The target was a DUF3192 domain-containing protein from Cyanobacteriota.

Target sequence: MVAGGSVLALAALLISPNINPDQAQEAEAFTCIRQEQPKSLVSRDQVKKLLDTDLQAPKATVQEFLHAPYCVLSPGKTEAGLPAEREAYPLEFDPQTWLVVLYDGDRYVGYDFRFR

Starting minibinder sequence: QKLSKKIIRKILEIVEELIRKAKPEEYEKAVKLLKKVIKFLSKRVGKKELKKLAKEVMVLIIKNLDEKDAKKIFRKFKKYLKENGVSFEEILNQ

A model of the two together, with the target as the first chain:
């Protein structure tokens, strides 16, 4: 079996033939690089708790109340321009909006929102 | 950028509604945000500054309103941002 020859064909198959440039940008922004918990949602109260959590809190502390994310996104940047890991949580009251939590290693360094 | 005045006026409408409905402990934050929006009306702002303002508005909506009002206003605010070309994805791709 030739395992290496199929990788490029699989990448081409992941691209929707009906995506236009605007939809491609939206799809890329919501593309998970690793799926974690498919049923993950965050409530308004969980978002409020994150908003009250100090920056630099341990990742484990944040995940105690947010639980596992829906997925991991490609790496992003903080407002200061530093690289950050990104974990996404669809909002329970509006699942087309994702809360994106940013980590620098084991430290919570910020959040953002993404929506369609 | 001329788009900023139109969207900033829509943001002003949202912030005025937040002030009318703000809990006492959040009132000072809502007033500070109102002052920032008024300042943005008087000058040119880039997309990065506008997105930071929008993020602050979303935070106040989530924190200050009951769930029913928060859902309604949050979706209204998202609609305004989308109609005026504001997207959070653009900051993440810098």
């Amino acid at each position: 079996m030739v395992a290496g020859g199929s990788v490029l064909a699989l990448a081409a198959l992941l691209i929707s033939p009906n995506i236009n440039p605007d939809q491609a940008q939206e799809a890329e922004a919501f593309t998970c690089i690793r799926q974690e918990q498919p049923k993950s949602l965050v409530s308004r109260d969980q978002v409020k708790k994150l908003l009250d959590t100090d920056l630099q809190a341990p990742k484990a502390t944040v995940q105690e109340f947010l639980h596992a994310p829906y997925c991991v996104l490609s790496p992003g940047k903080t407002e200061a321009g530093l690289p950050a890991e990104r974990e996404a949580y669809p909002l329970e009251f509006d699942p087309q909006t994702w809360l994106v939590v940013l980590y620098d290693g084991d430290r919570y360094v910020g959040y953002d929102f993404r929506f369609r | 950028q001329k788009l900023s005045k139109k969207i900033i006026r829509k943001i002003l409408e949202i912030v005025e509604e937040l002030i009318r409905k703000a809990k006492p402990e959040e009132y000072e934050k809502a007033v500070k945000l109102l002052k920032k929006v008024i300042k943005f009306l008087s000058k040119r702002v880039g997309k990065k500054e506008l997105k930071k303002l929008a993020k602050e508005v979303m935070v106040l909506i989530i924190k200050n309103l009951d769930e029913k009002d928060a859902k309604k206003i949050f979706r209204k605010f998202k609609k305004y941002l989308k109609e005026n070309g504001v997207s959070f994805e653009e900051i993440l791709n810098q």

Binding was never measured, and every structure and outcome described here is a computational prediction.

## Step 1: positions 58, 65 and 67

The binder was changed from M to Q at position 58, L to R at 65 and E to K at 67, and it ranked lower than the starting design, which remained the baseline. The variant could not be placed reliably. M58, in helix 3, had rested against the target's F113 and F115, which may suit a polar amide poorly. The other changes put positive charge where repulsion by the target's R44 was possible.

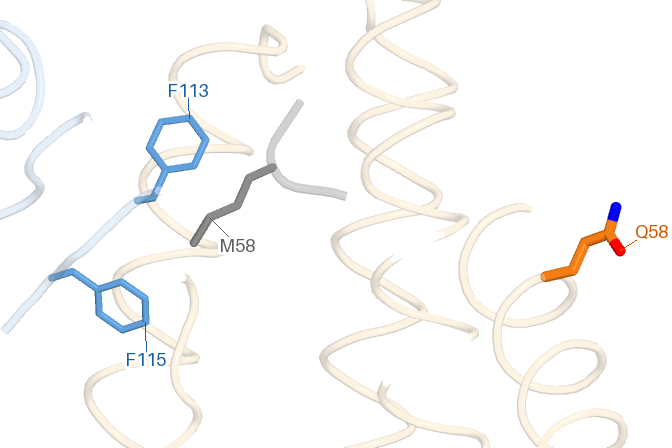
M to Q at position 58 beside target F113 and F115, with the old side chain gray, the new one orange and target residues blue. In every panel, a dashed line is a polar contact in that particular model; the discussion ignores those that don't recur across predictions.

## Step 2: positions 58, 63 and 88

Changing M to N at position 58, K to S at 63 and F to W at 88 gave a predicted loss. No dependable binding mode emerged. Position 58 was again polar, and S63 was too short and uncharged to reproduce K63's salt bridge with target D52. W88 added bulk where F88 had met target R114 and F115. Any of these could have contributed.

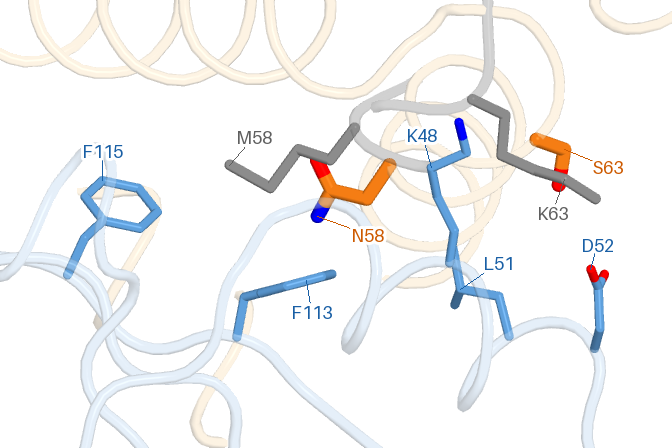
K to S at position 63 and M to N at 58, near target K48, L51, D52, F113 and F115.

## Step 3: positions 58, 66 and 75

A variant with M to R at position 58, D to E at 66 and R to E at 75 was inferior by the score. Its placement was uncertain. D66 had only grazed target R44, whereas R75 had hydrogen-bonded to the backbone of target F93. Every polar replacement of M58 had accompanied a loss, suggesting a need for a nonpolar residue, although none was tested alone.

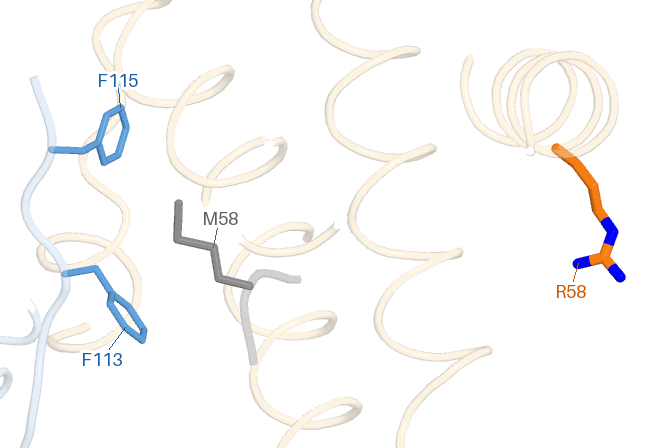
M to R at position 58, beside target F113 and F115.

## Step 4: positions 75 and 88

With R to M at position 75 and F to M at 88, the ranking was essentially unchanged, and the baseline was retained. The binder shifted, and M75 lay against target D94 instead of bonding to F93. M88 kept contact with target F115 but not R114. Neither the original hydrogen bond nor the aromatic ring therefore seemed essential.

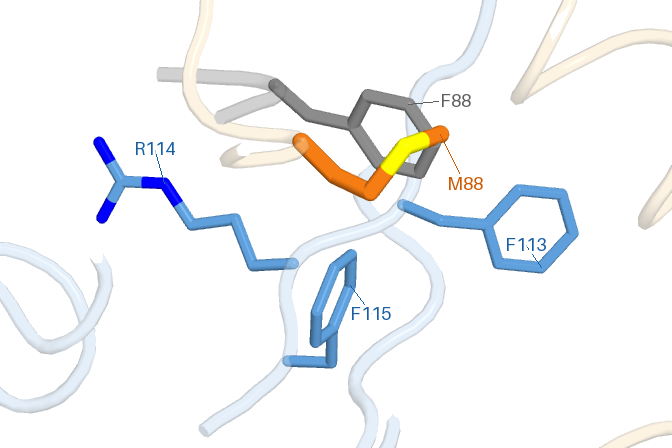
F to M at position 88, with target F113, R114 and F115.

## Step 5: positions 58 and 89

The changes M to I at position 58 and E to K at 89 produced a large predicted gain, and both entered the new baseline. I58 contacted target F113 and no longer F115. In helix 5, E89 had brushed target E26, A29, F30 and F115, whereas K89 settled against F115. Binder N93 also gained contact with target F30 and hydrogen bonds with R114 and F115. A compact hydrophobic residue at 58, or removal of an acid near E26, may have helped the binder's C-terminal end to settle, but the effects could not be separated.

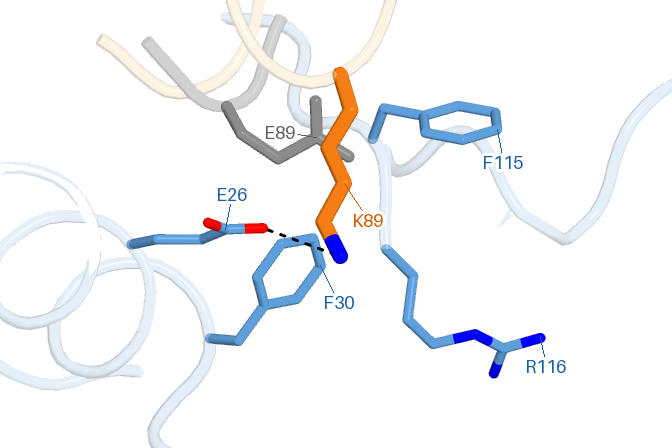
E to K at position 89, with target E26, F30, F115 and R116.

## Step 6: positions 74 and 92

Predicted affinity was much lower after changing F to V at position 74 and L to Y at 92. The model found no convincing arrangement. F74, in helix 4, had covered target F93, D94 and T97, a span that valine probably could not fill. Tyrosine may also have fitted poorly where L92 had lain against target R114.

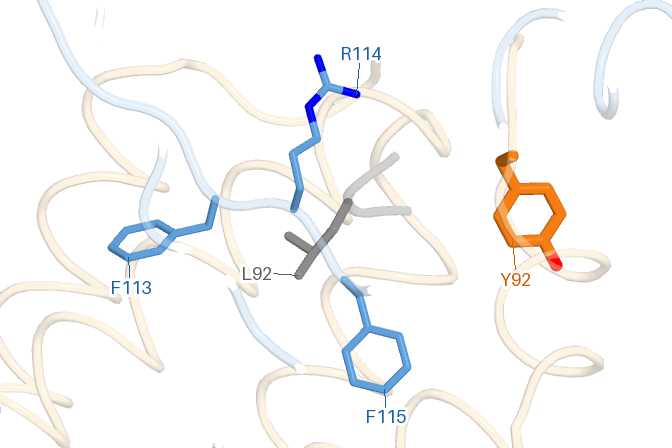
L to Y at position 92, near target F113, R114 and F115.

## Step 7: positions 61, 67 and 74

The combination of I to V at position 61, E to F at 67 and F to Y at 74 ranked far lower. E67, in helix 4, had touched target S43, R44 and F93 and hydrogen-bonded to the R44 backbone. In the displaced complex, F67 made no lasting contact. Y74 kept target F93 and D94 but lost T97, while V61 remained marginal. Losing the E67 interactions was a plausible cause.

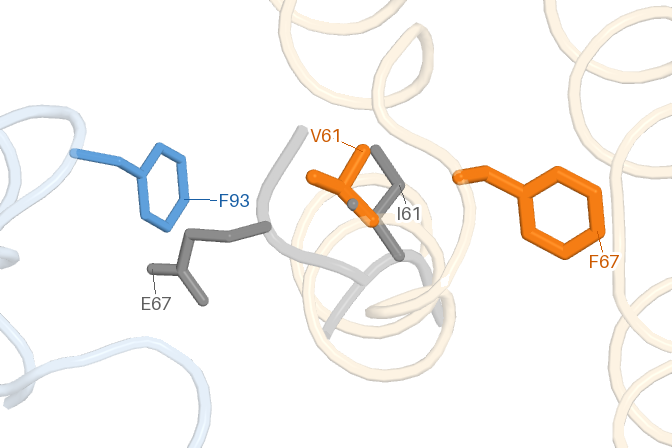
E to F at position 67 and I to V at 61, with target F93.

## Step 8: positions 58, 65 and 71

Changing I to F at position 58, L to F at 65 and K to R at 71 was expected to hurt considerably. F58 reached beyond target F113 to L91, F93 and F115, while positions 65 and 71 kept their partners. However, the binder moved, separating its E67 from target S43 and the R44 backbone, and its A70 from F93. The added bulk may have gained local contact at the expense of the overall fit.

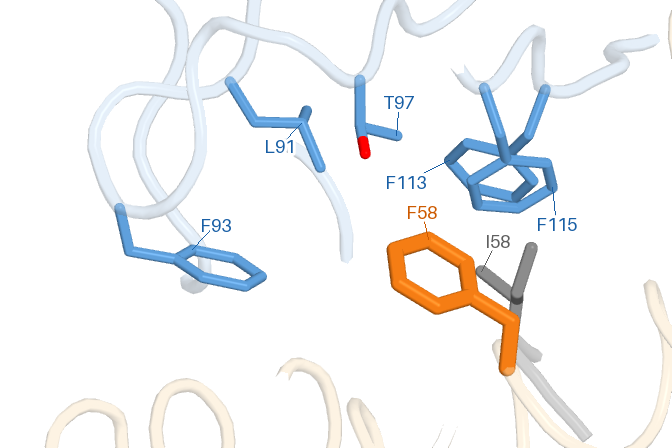
I to F at position 58, among target L91, F93, T97, F113 and F115.

## Step 9: positions 51 and 92

A large predicted loss followed K to Q at position 51 and L to I at 92. Binder K51 had formed a salt bridge with target D112, whereas neutral Q51 found no stable partner. I92 met target R116 instead of R114, and binder N93 lost its links to F30 and R114 as the complex shifted. Both charge at 51 and shape at 92 may have mattered.

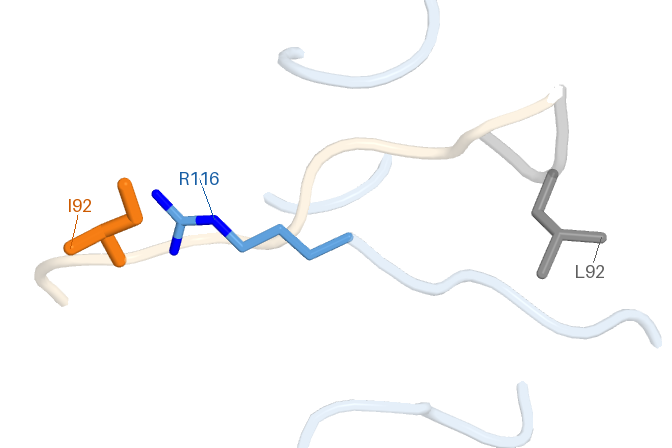
L to I at position 92, beside target R116.

## Step 10: positions 92 and 93

With L to H at position 92 and N to S at 93, the design was far inferior by the score. It bound in a different orientation, with H92 only skimming target F30 and S93 skimming R116. The packing of L92 against target R114 and the hydrogen bonds of N93 were gone, suggesting that this end helped to position the binder.

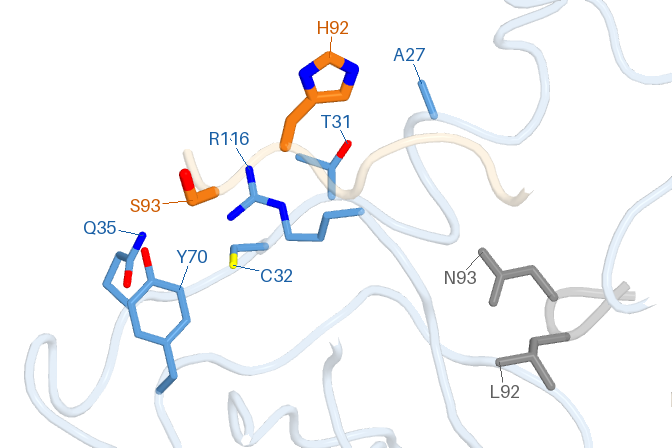
L to H at position 92 and N to S at 93, with target A27, T31, C32, Q35, Y70 and R116.

## Step 11: positions 65, 67 and 88

The changes L to A at position 65, E to K at 67 and F to Q at 88 ranked well below the baseline. The complex was poorly defined. Lysine might have suited the nearby target E92, but probably could not replace E67's hydrogen bond to the R44 backbone. A65 shrank a loop residue also bonded to R44, and Q88 offered a polar group to target F115.

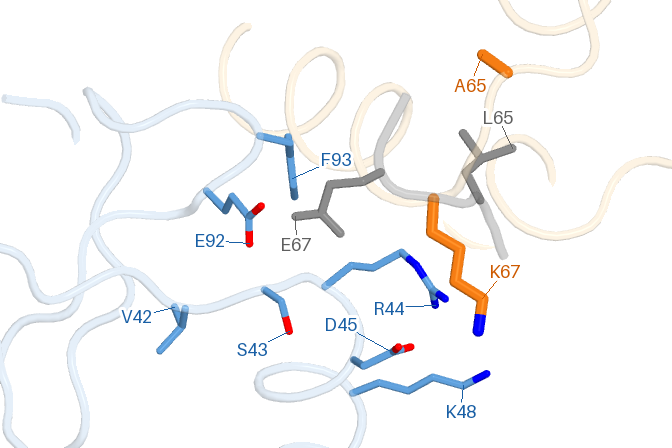
E to K at position 67 and L to A at 65, near target V42, S43, R44, D45, K48, E92 and F93.

## Step 12: positions 62 and 88

Changing I to P at position 62 and F to I at 88 sharply lowered predicted affinity. No trustworthy complex was obtained. I62 had nestled among target R44, V47, K48, F93 and F113, with its backbone bonded to R44. Proline would be expected to remove much of this packing and distort helix 3, leaving the effect of I88 unclear.

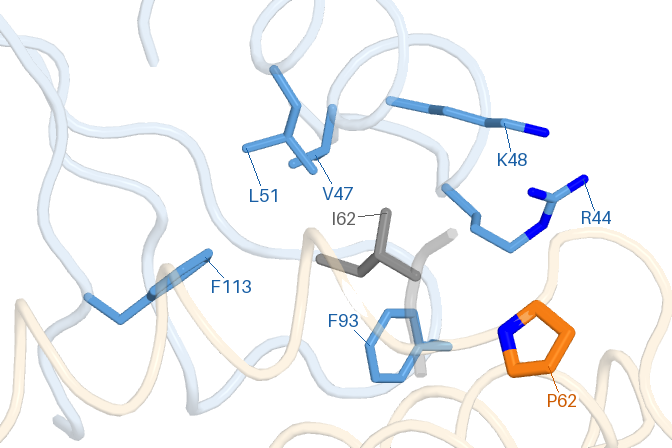
I to P at position 62, among target R44, V47, K48, L51, F93 and F113.

## Step 13: positions 65 and 67

The pair L to M at position 65 and E to L at 67 gave a large predicted loss. M65 preserved the backbone bond to target R44. L67 still touched target R44 and F93 but could not supply glutamate's hydrogen bond, and binder A70 and N93 lost contacts as the chain moved. Relieving the like-charge pairing with target E92 evidently did not compensate.

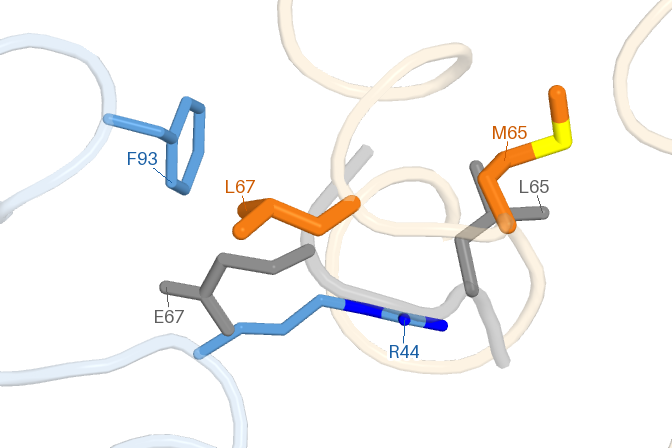
E to L at position 67 and L to M at 65, with target R44 and F93.

## Step 14: positions 51, 62 and 89

A design carrying K to I at position 51, I to R at 62 and K to V at 89 ranked much lower. Its position on the target was unresolved. R62 brought charge into a largely hydrophobic site flanked by target R44 and K48, a likely mismatch. I51 also forfeited the salt bridge to target D112, and V89 shortened a side chain that had reached F115.

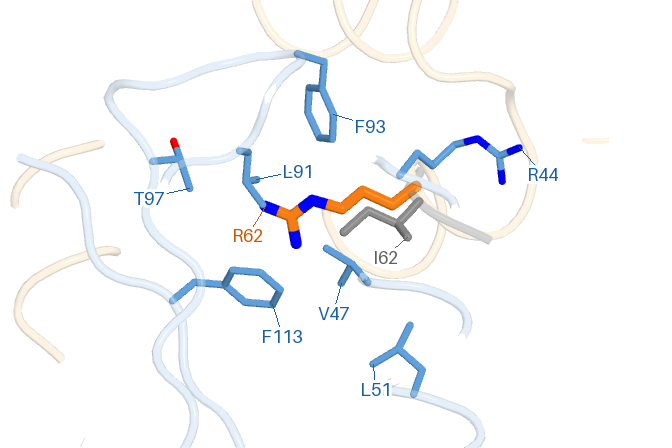
I to R at position 62, among target R44, V47, L51, L91, F93, T97 and F113.

## Step 15: positions 1, 55 and 88

The variant with Q to N at position 1, K to M at 55 and F to L at 88 was far superior by the score and became the baseline. Position 1 had no persistent contact in either form. M55 gave up lysine's hydrogen bond to the target's Y111 backbone but stayed against Y111 and F113, whose rings may prefer an uncharged neighbour. L88 retained target F115. Binder I61 gained contact with target F93, while E67 lost it and V59 left Y111. These modest rearrangements did not clearly explain so large a gain.

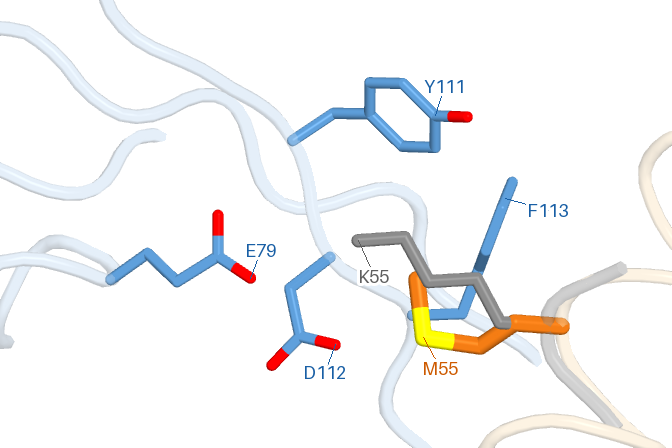
K to M at position 55, with target E79, Y111, D112 and F113.

## Step 16: positions 59 and 65

Changing V to T at position 59 and L to Q at 65 was expected to hurt substantially. T59 kept target L51 and added Y111, and Q65 retained the backbone bond to R44, but the binder shifted and its I61 left target F93. The contacts explained little, although greater polarity may have loosened the packing around helix 3.

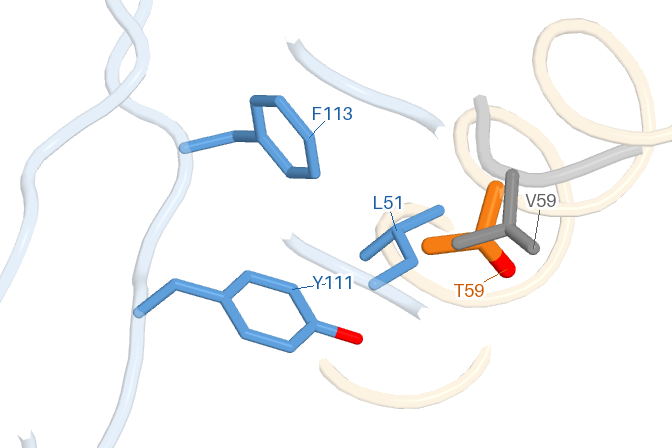
V to T at position 59, with target L51, Y111 and F113.

## What the predictions favored

The best design came from step 15 and combined its changes with those of step 5. It ranked far higher than the starting design and had a confidently modelled interface.

Final sequence: NKLSKKIIRKILEIVEELIRKAKPEEYEKAVKLLKKVIKFLSKRVGKKELKKLAMEVIVLIIKNLDEKDAKKIFRKFKKYLKENGVSLKEILNQ

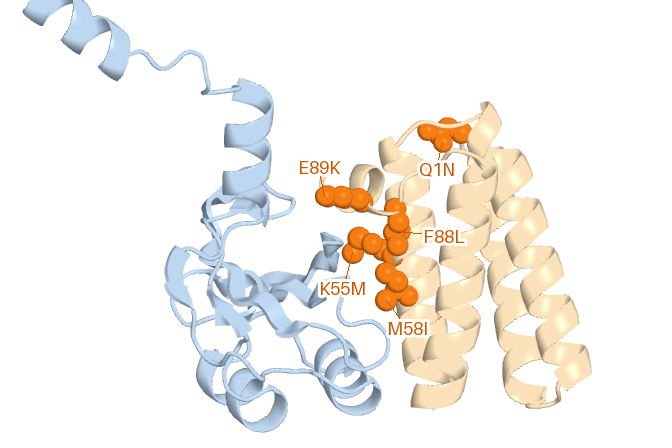
The final complex, with the target pale blue, the binder pale orange and side chains differing from the start as orange spheres.

The predictions favored aliphatic side chains on helix 3: M55 and I58 against target F113, V59 against L51, and I62 between V47, F93 and F113. Binder F74 covered target F93 and D94, while L88, K89 and L92 gathered around F115. Polar contacts bordered this core. Binder K51 and K78 paired with target D112 and D94, E67 and the backbones of I62 and L65 bonded to R44, and N93 bonded to R114 and F115.

Because changes were always combined, individual preferences remain inferences. The predictions argued against polar or aromatic residues at binder position 58, proline or positive charge at 62, and loss of lysine at 51. They also favored keeping L65, E67, F74, L92 and N93, since every variant replacing one of them ranked lower.